The starting design is an 87-residue helical minibinder that rests its first and third helices against a thioredoxin from Bacillaceae. All structures and binding effects here are computed rather than measured, and may be mistaken.

Target: MAITKLSTSEEFKSVKENNNAFLLFKNSTTCPISAQAFEEFEKFSQDINQEVYYLNVQESRELSGEVADTFGVKHQSPQALVFNGDHVVWNDSHWRITYSSLSDAAKQYLK

Starting binder: SAKEINERMLDRLFLLNDELDDKQAELEEDPGSQKIVNQQMDLLNKQEGIARELQRRLGPGDADLRRLVKDILARVIEQKAIVKALQ

Computed backbone of the complex, before any changes:
Amino acid sequence: MAITKLSTSEEFKSVKENNNAFLLFKNSTTCPISAQAFEEFEKFSQDINQEVYYLNVQESRELSGEVADTFGVKHQSPQALVFNGDHVVWNDSHWRITYSSLSDAAKQYLK
Amino acid sequence: SAKEINERMLDRLFLLNDELDDKQAELEEDPGSQKIVNQQMDLLNKQEGIARELQRRLGPGDADLRRLVKDILARVIEQKAIVKALQ
Repeated sequence: MAITKLSTSEEFKSVKENNNAFLLFKNSTTCPISAQAFEEFEKFSQDINQEVYYLNVQESRELSGEVADTFGVKHQSPQALVFNGDHVVWNDSHWRITYSSLSDAAKQYLK
Repeated sequence: SAKEINERMLDRLFLLNDELDDKQAELEEDPGSQKIVNQQMDLLNKQEGIARELQRRLGPGDADLRRLVKDILARVIEQKAIVKALQ
């Protein structure tokens, strides 16, 4: 499936209103380490049967902060989060973001 | 355990990324700041040191982690060259 970049609070709100559950990947475009996690996320996105979302922290600092503050999840980069309604039901970060860990989270929380 | 030490070192590499992101935001607000550029280099040197130590610690049985750390180190070296050009 395609991945969709979110840049604004209104785009994020729309995704939340139109989806009972969804996955968001917080990507860093200037950090030398984050590119490998984004490659894993891209590979994962090709195999999942629903749209998945990402933001680039450097392009959308306010949205990135709003996600952390609103849902009470400490910001880390890279970070993957699964939402269900108004709650984050799973998150992981850094080197733990892999094709396998994303796939496992999707199976458990994106039913 | 050796696995726990390696995982903590990996976590530290990524926490330094968060600090580098903060410094990049500061630099965007104060372009040309040699202080911030020097701080970026200090953080990248710490990342390189940790990545090289992880390379020494990981053995043949850690193939996936060895590939990850190799890619991390290559990207850190590339970024150091970019930051060095600003100094």

Helix 1 runs along target loops bearing Thr30, Cys31, Ser77, His94 and Trp95. Helix 3 lies against the target helix carrying Pro32, Ile33 and Gln36. Every replacement is in the binder, and the starting design serves as the current lead until a mutant beats it.

On helix 1, Leu10 touches target Trp95, and Asn17 touches target Cys31 and Ile33. If I introduce Leu10Met and Asn17Gln, does predicted binding go down?

Result: No, it holds about steady, and neither is kept. Met10 still meets Trp95, while Gln17 retains only Cys31. Both replacements are conservative, which may explain the tolerance.

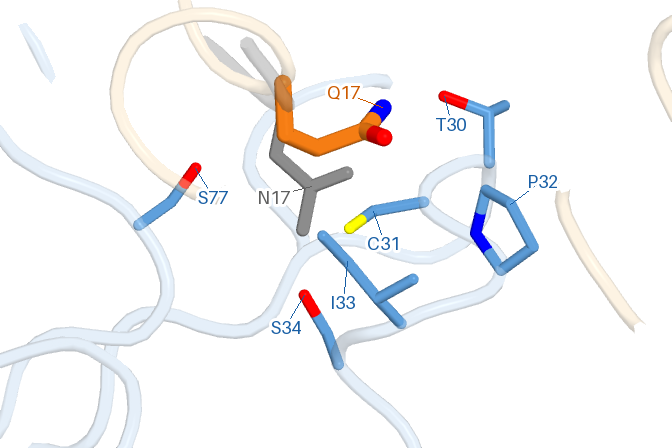
Asn17Gln near target Cys31 and Ile33, with the old side chain gray, the new one orange and target residues blue. Each close-up shows one of several predicted models, with close polar atoms joined by dashes; a bond that most other predictions lack is treated as absent in the text.

Glu7, on helix 1, lies against target Trp95. Would a Glu7Pro mutant be expected to beat the current lead?

Result: Probably not; it falls short. Pro7 cannot be placed reliably. Proline lacks a backbone amide hydrogen and may disrupt the helix.

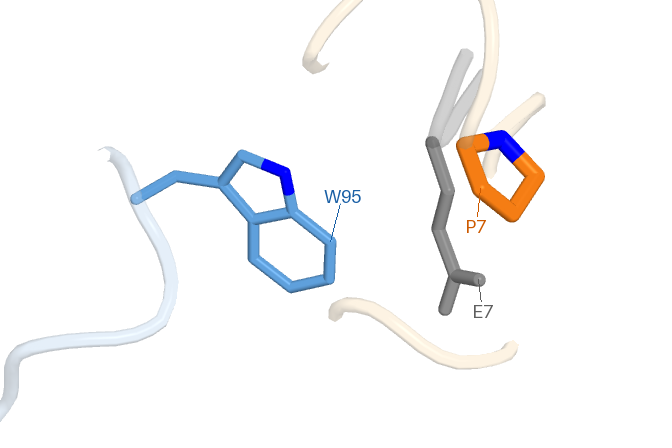
Glu7Pro beside target Trp95.

Arg75, on helix 3, rests on target Pro32. Does Arg75Tyr help predicted binding, hurt it or leave it unchanged?

Result: It helps, and this mutant becomes the current lead. Tyr75 covers target Thr30, Cys31 and Pro32 and hydrogen-bonds to the Thr30 backbone. A flat ring probably fits this proline-centered patch better than a flexible, charged chain.

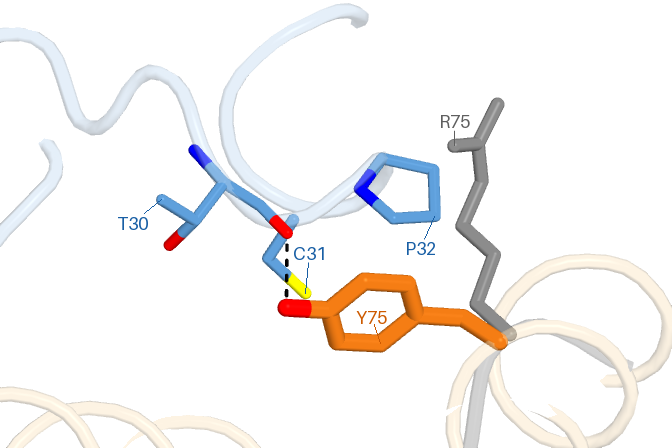
Arg75Tyr near target Thr30, Cys31 and Pro32, with the old binder overlaid on the new pose.

Asp18, on helix 1, touches target Gln76 and hydrogen-bonds to the backbone and side chain of target Ser77. If I introduce Asp18Gln, does predicted binding go down?

Result: Yes, it drops. Gln18 bonds to the backbones of target His75 and Ser77 but loses the serine side chain. A longer, neutral amide seems a poor substitute for the carboxylate.

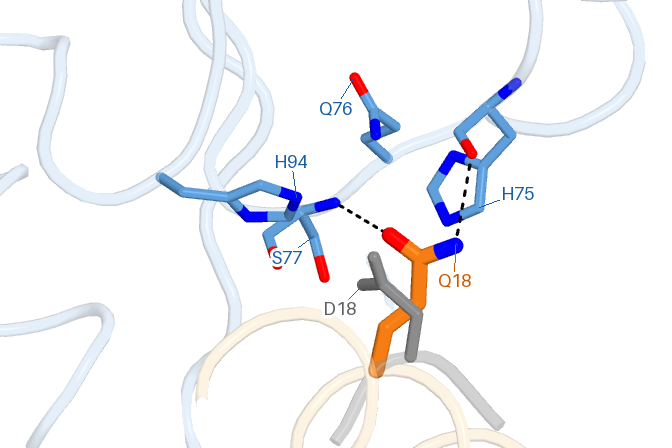
Asp18Gln among target His75, Gln76, Ser77 and His94.

Phe14, on helix 1, nestles among target Ile33, Pro78, His94 and Trp95. If built, would Phe14Gln be expected to outbind the current lead?

Result: Probably not; it does worse. Gln14 reaches Ile33 and His94 but neither Pro78 nor Trp95. A polar amide likely suits this largely nonpolar hollow poorly.

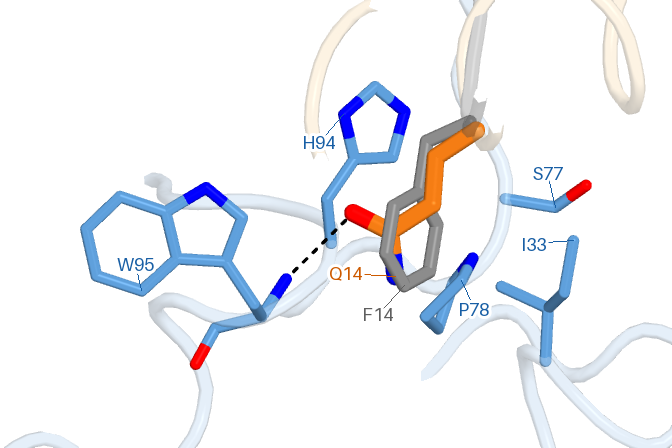
Phe14Gln among target Ile33, Pro78, His94 and Trp95.

Phe14Leu puts an aliphatic side chain in place of that same ring. Is it predicted to be helpful, harmful or neutral?

Result: Harmful. Leu14 also loses target Pro78 and Trp95, suggesting that the site needs the ring's size and shape as well as its hydrophobicity.

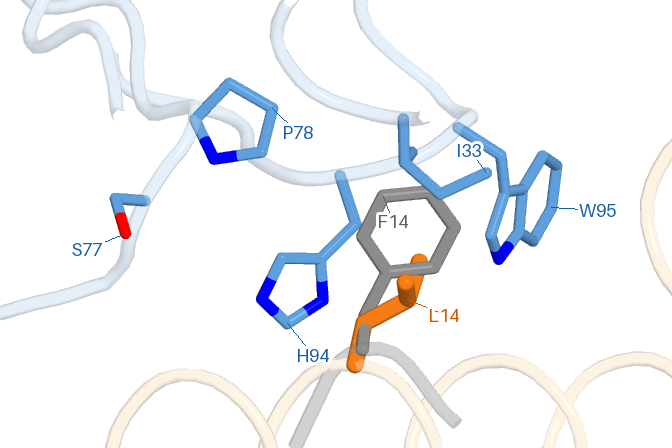
Phe14Leu among target Ile33, Pro78, His94 and Trp95.

On helix 1, Leu10 touches target Trp95, while Asp21 hydrogen-bonds to target Gln58 and forms a salt bridge with target Arg61. If I introduce Leu10Met and Asp21Glu, does predicted binding go down?

Result: No, it goes up, and both join the current lead. Met10 stays on Trp95, which binder Leu65 now also meets. Glu21 trades the old partners for a hydrogen bond to target Ser28. Its extra reach may help, but neither replacement can be credited alone.

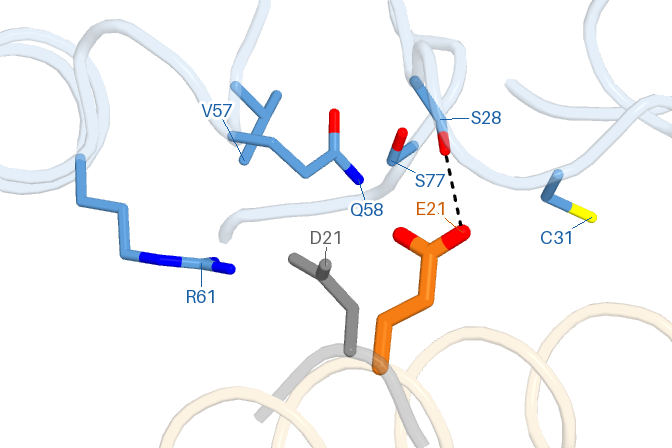
Asp21Glu near target Ser28, Gln58 and Arg61.

Binder Asp18 now touches target Gln76 and hydrogen-bonds to target His94 and the Ser77 backbone. In this setting, would Asp18Gln be expected to beat the current lead?

Result: No; it falls far short. Gln18 keeps only the Gln76 contact, and a salt bridge between binder Glu28 and target Arg61 disappears. The lost polar bonds probably account for much of the cost.

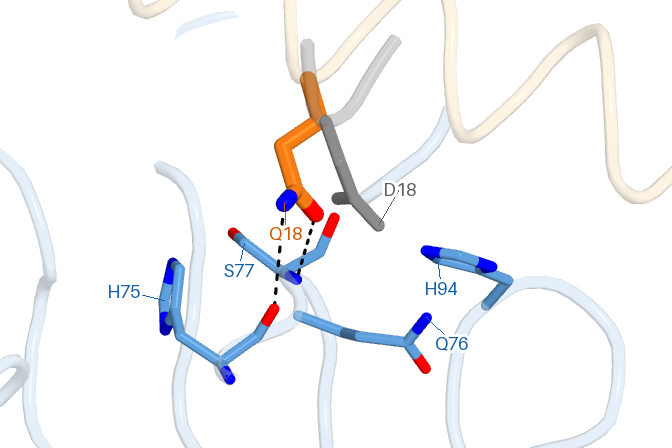
Asp18Gln beside target Gln76, Ser77 and His94.

Binder Met10 leans on target Trp95. How does Met10Phe rate for predicted binding: helps, hurts or neutral?

Result: It hurts badly. Phe10 only grazes Trp95, and binder Leu65 loses that contact. A rigid ring apparently cannot settle where leucine and methionine can.

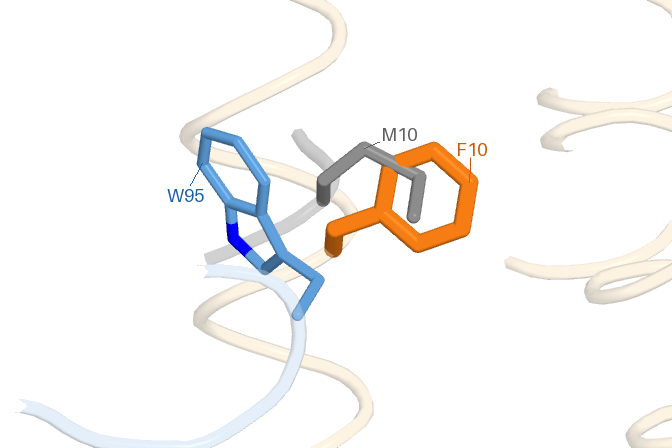
Met10Phe beside target Trp95.

If I introduce Asp18Leu, replacing the carboxylate that bonds to target Ser77 and His94, does predicted binding go down?

Result: Yes, it drops. Leu18 touches target Gln76, but its side chain cannot form hydrogen bonds, so similar bulk seems insufficient.

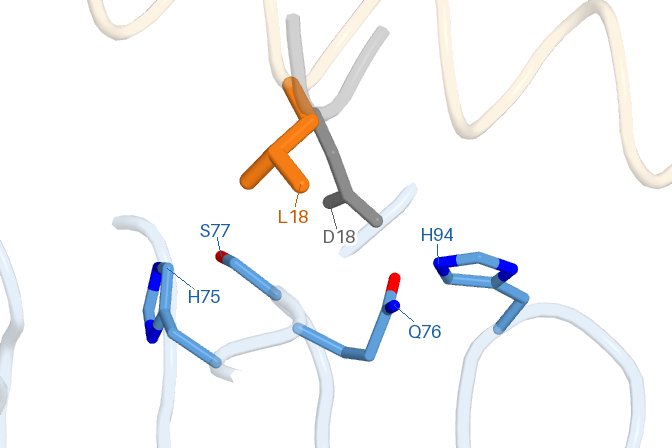
Asp18Leu near target Gln76, Ser77 and His94.

Leu68, on helix 3, skims target Ile33, Gln36 and Trp95, while binder Asp18 holds target Ser77 and His94. Would Asp18Gln with Leu68Tyr be expected to beat the current lead?

Result: No; it does far worse. Tyr68 rests on Gln36 and Trp95, and Gln18 bonds instead to the target His75 backbone, while binder Phe14 loses Ile33 and Trp95. Asp18Gln alone is very costly, so the tyrosine's effect is unclear.

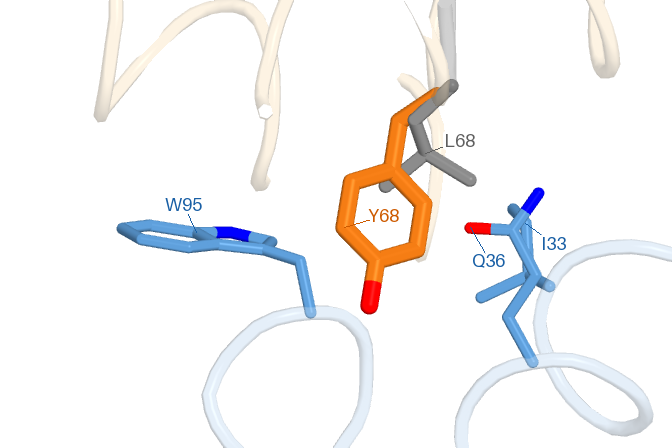
Leu68Tyr near target Ile33, Gln36 and Trp95.

On helix 1, Leu15 touches target His94, and Asn17 now just brushes target Cys31 and Ile33. Are Leu15Ser and Asn17Gln together predicted to be helpful, harmful or neutral?

Result: Roughly neutral, and neither is kept. Ser15 scarcely reaches His94, while Gln17 settles on Cys31 and binder Asp11 on target Trp95. Small losses and gains may cancel.

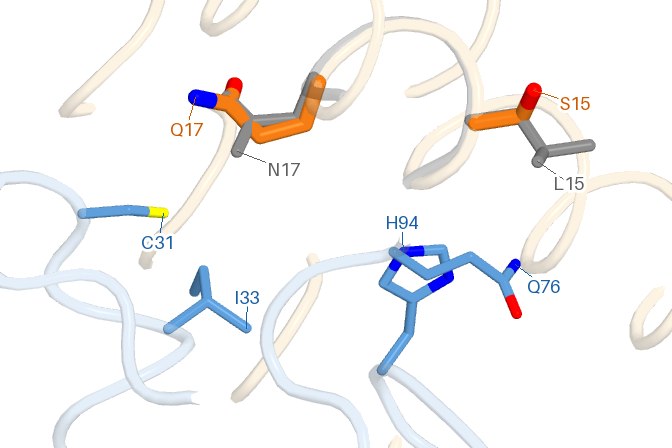
Leu15Ser and Asn17Gln near target Cys31, Ile33 and His94.

Binder Tyr75 covers target Cys31 and Pro32. If I introduce Tyr75Gln, does predicted binding go down?

Result: Yes, it falls. Gln75 keeps Pro32 and hydrogen-bonds to the target Ile33 backbone, but loses Cys31. As with arginine, a flexible polar chain seems to offer less than the ring.

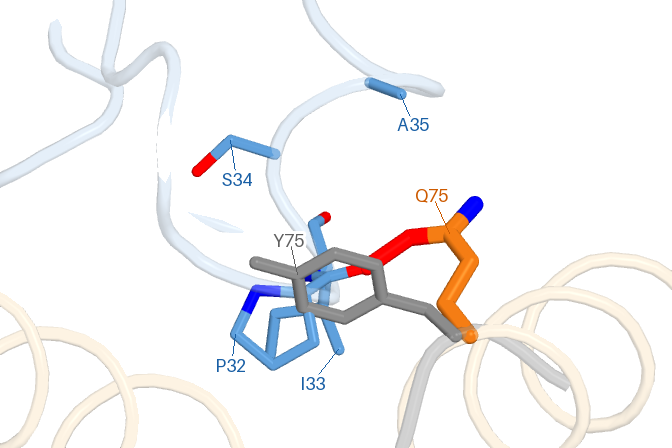
Tyr75Gln near target Pro32 and Ile33, with the old binder overlaid on the new pose.

Lys3 on helix 1 and Gln34 on helix 2 make no lasting contact with the target. Would Lys3Arg with Gln34Met be expected to beat the current lead?

Result: Probably not; they come out about even, and the lead stands. Neither new side chain engages the target, which likely explains the tie.

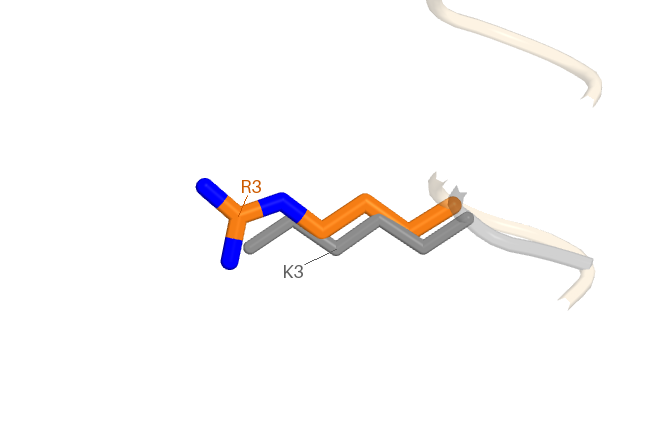
Lys3Arg, with no target residue near enough to show.

Asp18Ser shortens the side chain that bonds to target Ser77 and His94. Does it help predicted binding, hurt it or make no difference?

Result: It hurts greatly. Ser18 hardly reaches Ser77, and binder Glu28 loses its salt bridge to target Arg61. Serine probably lacks both the reach and the charge needed.

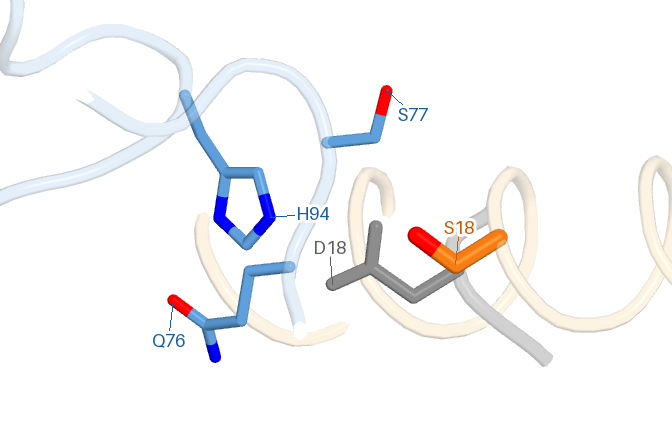
Asp18Ser near target Gln76, Ser77 and His94.

Asp64, on helix 3, has no regular partner on the target. If I introduce Asp64Arg, does predicted binding go down?

Result: No, it rises, and the replacement joins the current lead. Arg64 hydrogen-bonds to the target Trp95 backbone, and binder Arg67 and Leu68 settle against target Gln36. Arginine's long, hydrogen-donating side chain probably reaches a carbonyl that aspartate cannot use.

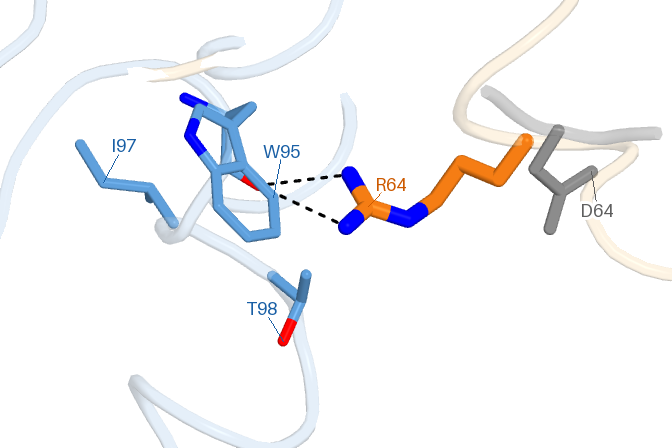
Asp64Arg near target Trp95, Ile97 and Thr98.

Ala25, on helix 1, lightly brushes target Arg61, and binder Asp18 still bonds to target Ser77 and His94. Would Asp18Gln with Ala25Glu be expected to outbind the current lead?

Result: No; it lags far behind. Glu25 forms a salt bridge with Arg61, but Gln18 touches only target Gln76. The new charge pair apparently cannot offset the lost hydrogen bonds.

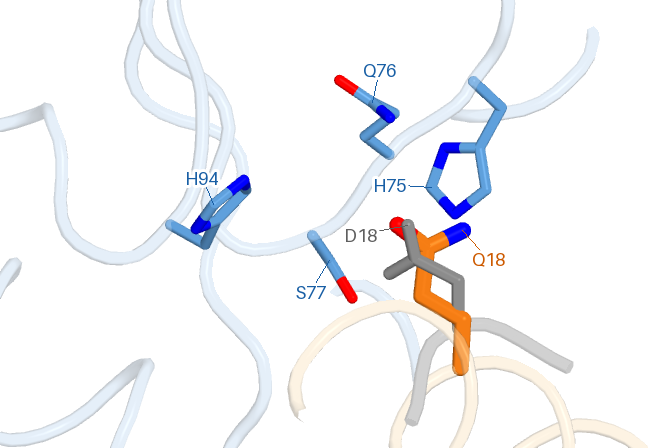
Asp18Gln near target His75, Gln76, Ser77 and His94.

On helix 1, Glu21 hydrogen-bonds to target Ser28, and Gln24 grazes target Thr30. Are Glu21Gln and Gln24Thr together predicted to help, hurt or be neutral?

Result: They hurt. Gln21 only skims target Thr30 and Cys31, and Thr24 holds no contact. Losing the Ser28 bond is a plausible cause, though either replacement could contribute.

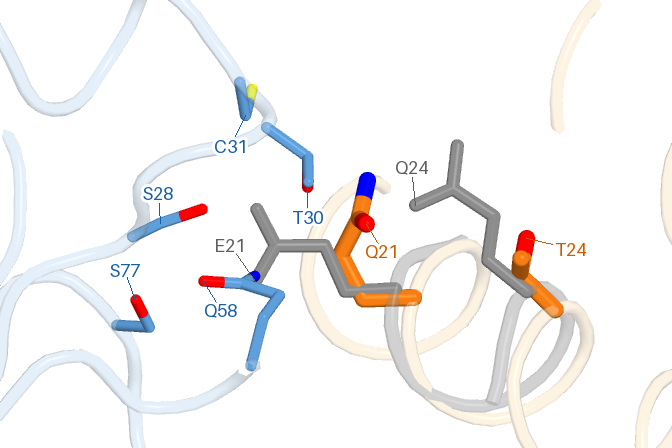
Glu21Gln and Gln24Thr near target Ser28, Thr30 and Cys31.

If I introduce Gln24Tyr, where the glutamine just reaches target Thr30, does predicted binding go down?

Result: Yes, it drops. Tyr24 finds no stable partner, and so small a change in contacts does not readily explain the loss.

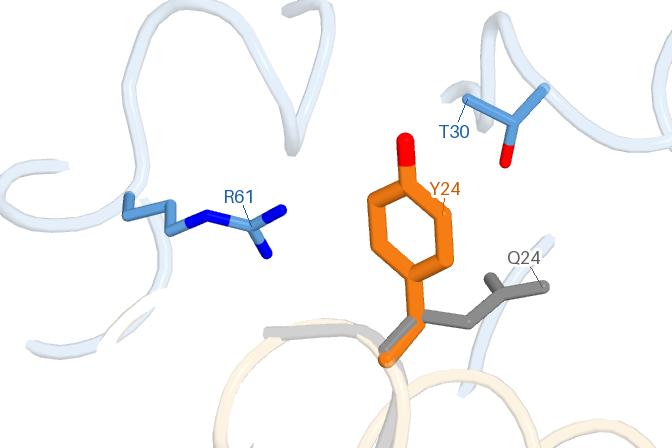
Gln24Tyr near target Thr30 and Arg61.

The best design overall carries Leu10Met, Asp21Glu, Asp64Arg and Arg75Tyr. It is predicted to bind far better than the start, with a confidently modelled interface.

Best binder: SAKEINERMMDRLFLLNDELEDKQAELEEDPGSQKIVNQQMDLLNKQEGIARELQRRLGPGDARLRRLVKDILAYVIEQKAIVKALQ

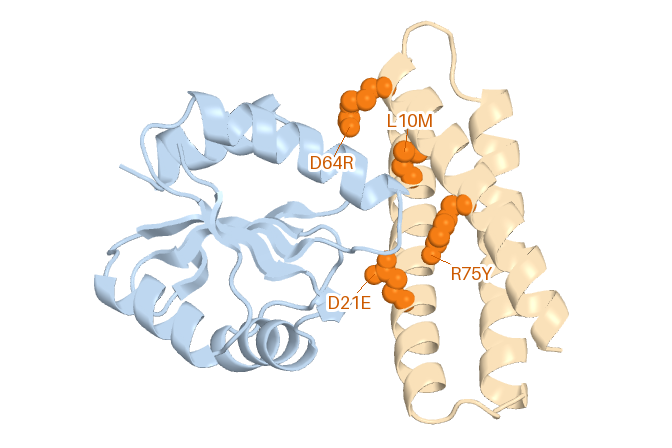
The final complex, with the target pale blue, the binder pale orange and side chains that differ from the start as orange spheres.

Against this target, the predictions favor a binder anchored on helix 1 by aromatic Phe14, among target Ile33, His94 and Trp95, and by the short carboxylate of Asp18, bonded to target Ser77 and His94. They also favor flexible Met10 on target Trp95 in combination with Glu21 reaching target Ser28. On helix 3, they prefer a tyrosine ring at position 75, over target Cys31 and Pro32, and a long hydrogen-bond donor, arginine, at 64. They argue against proline at binder position 7, phenylalanine at 10, smaller side chains at 14, tyrosine at 24, the Gln21 and Thr24 pair, glutamine at 75 and, most consistently, giving up aspartate at 18.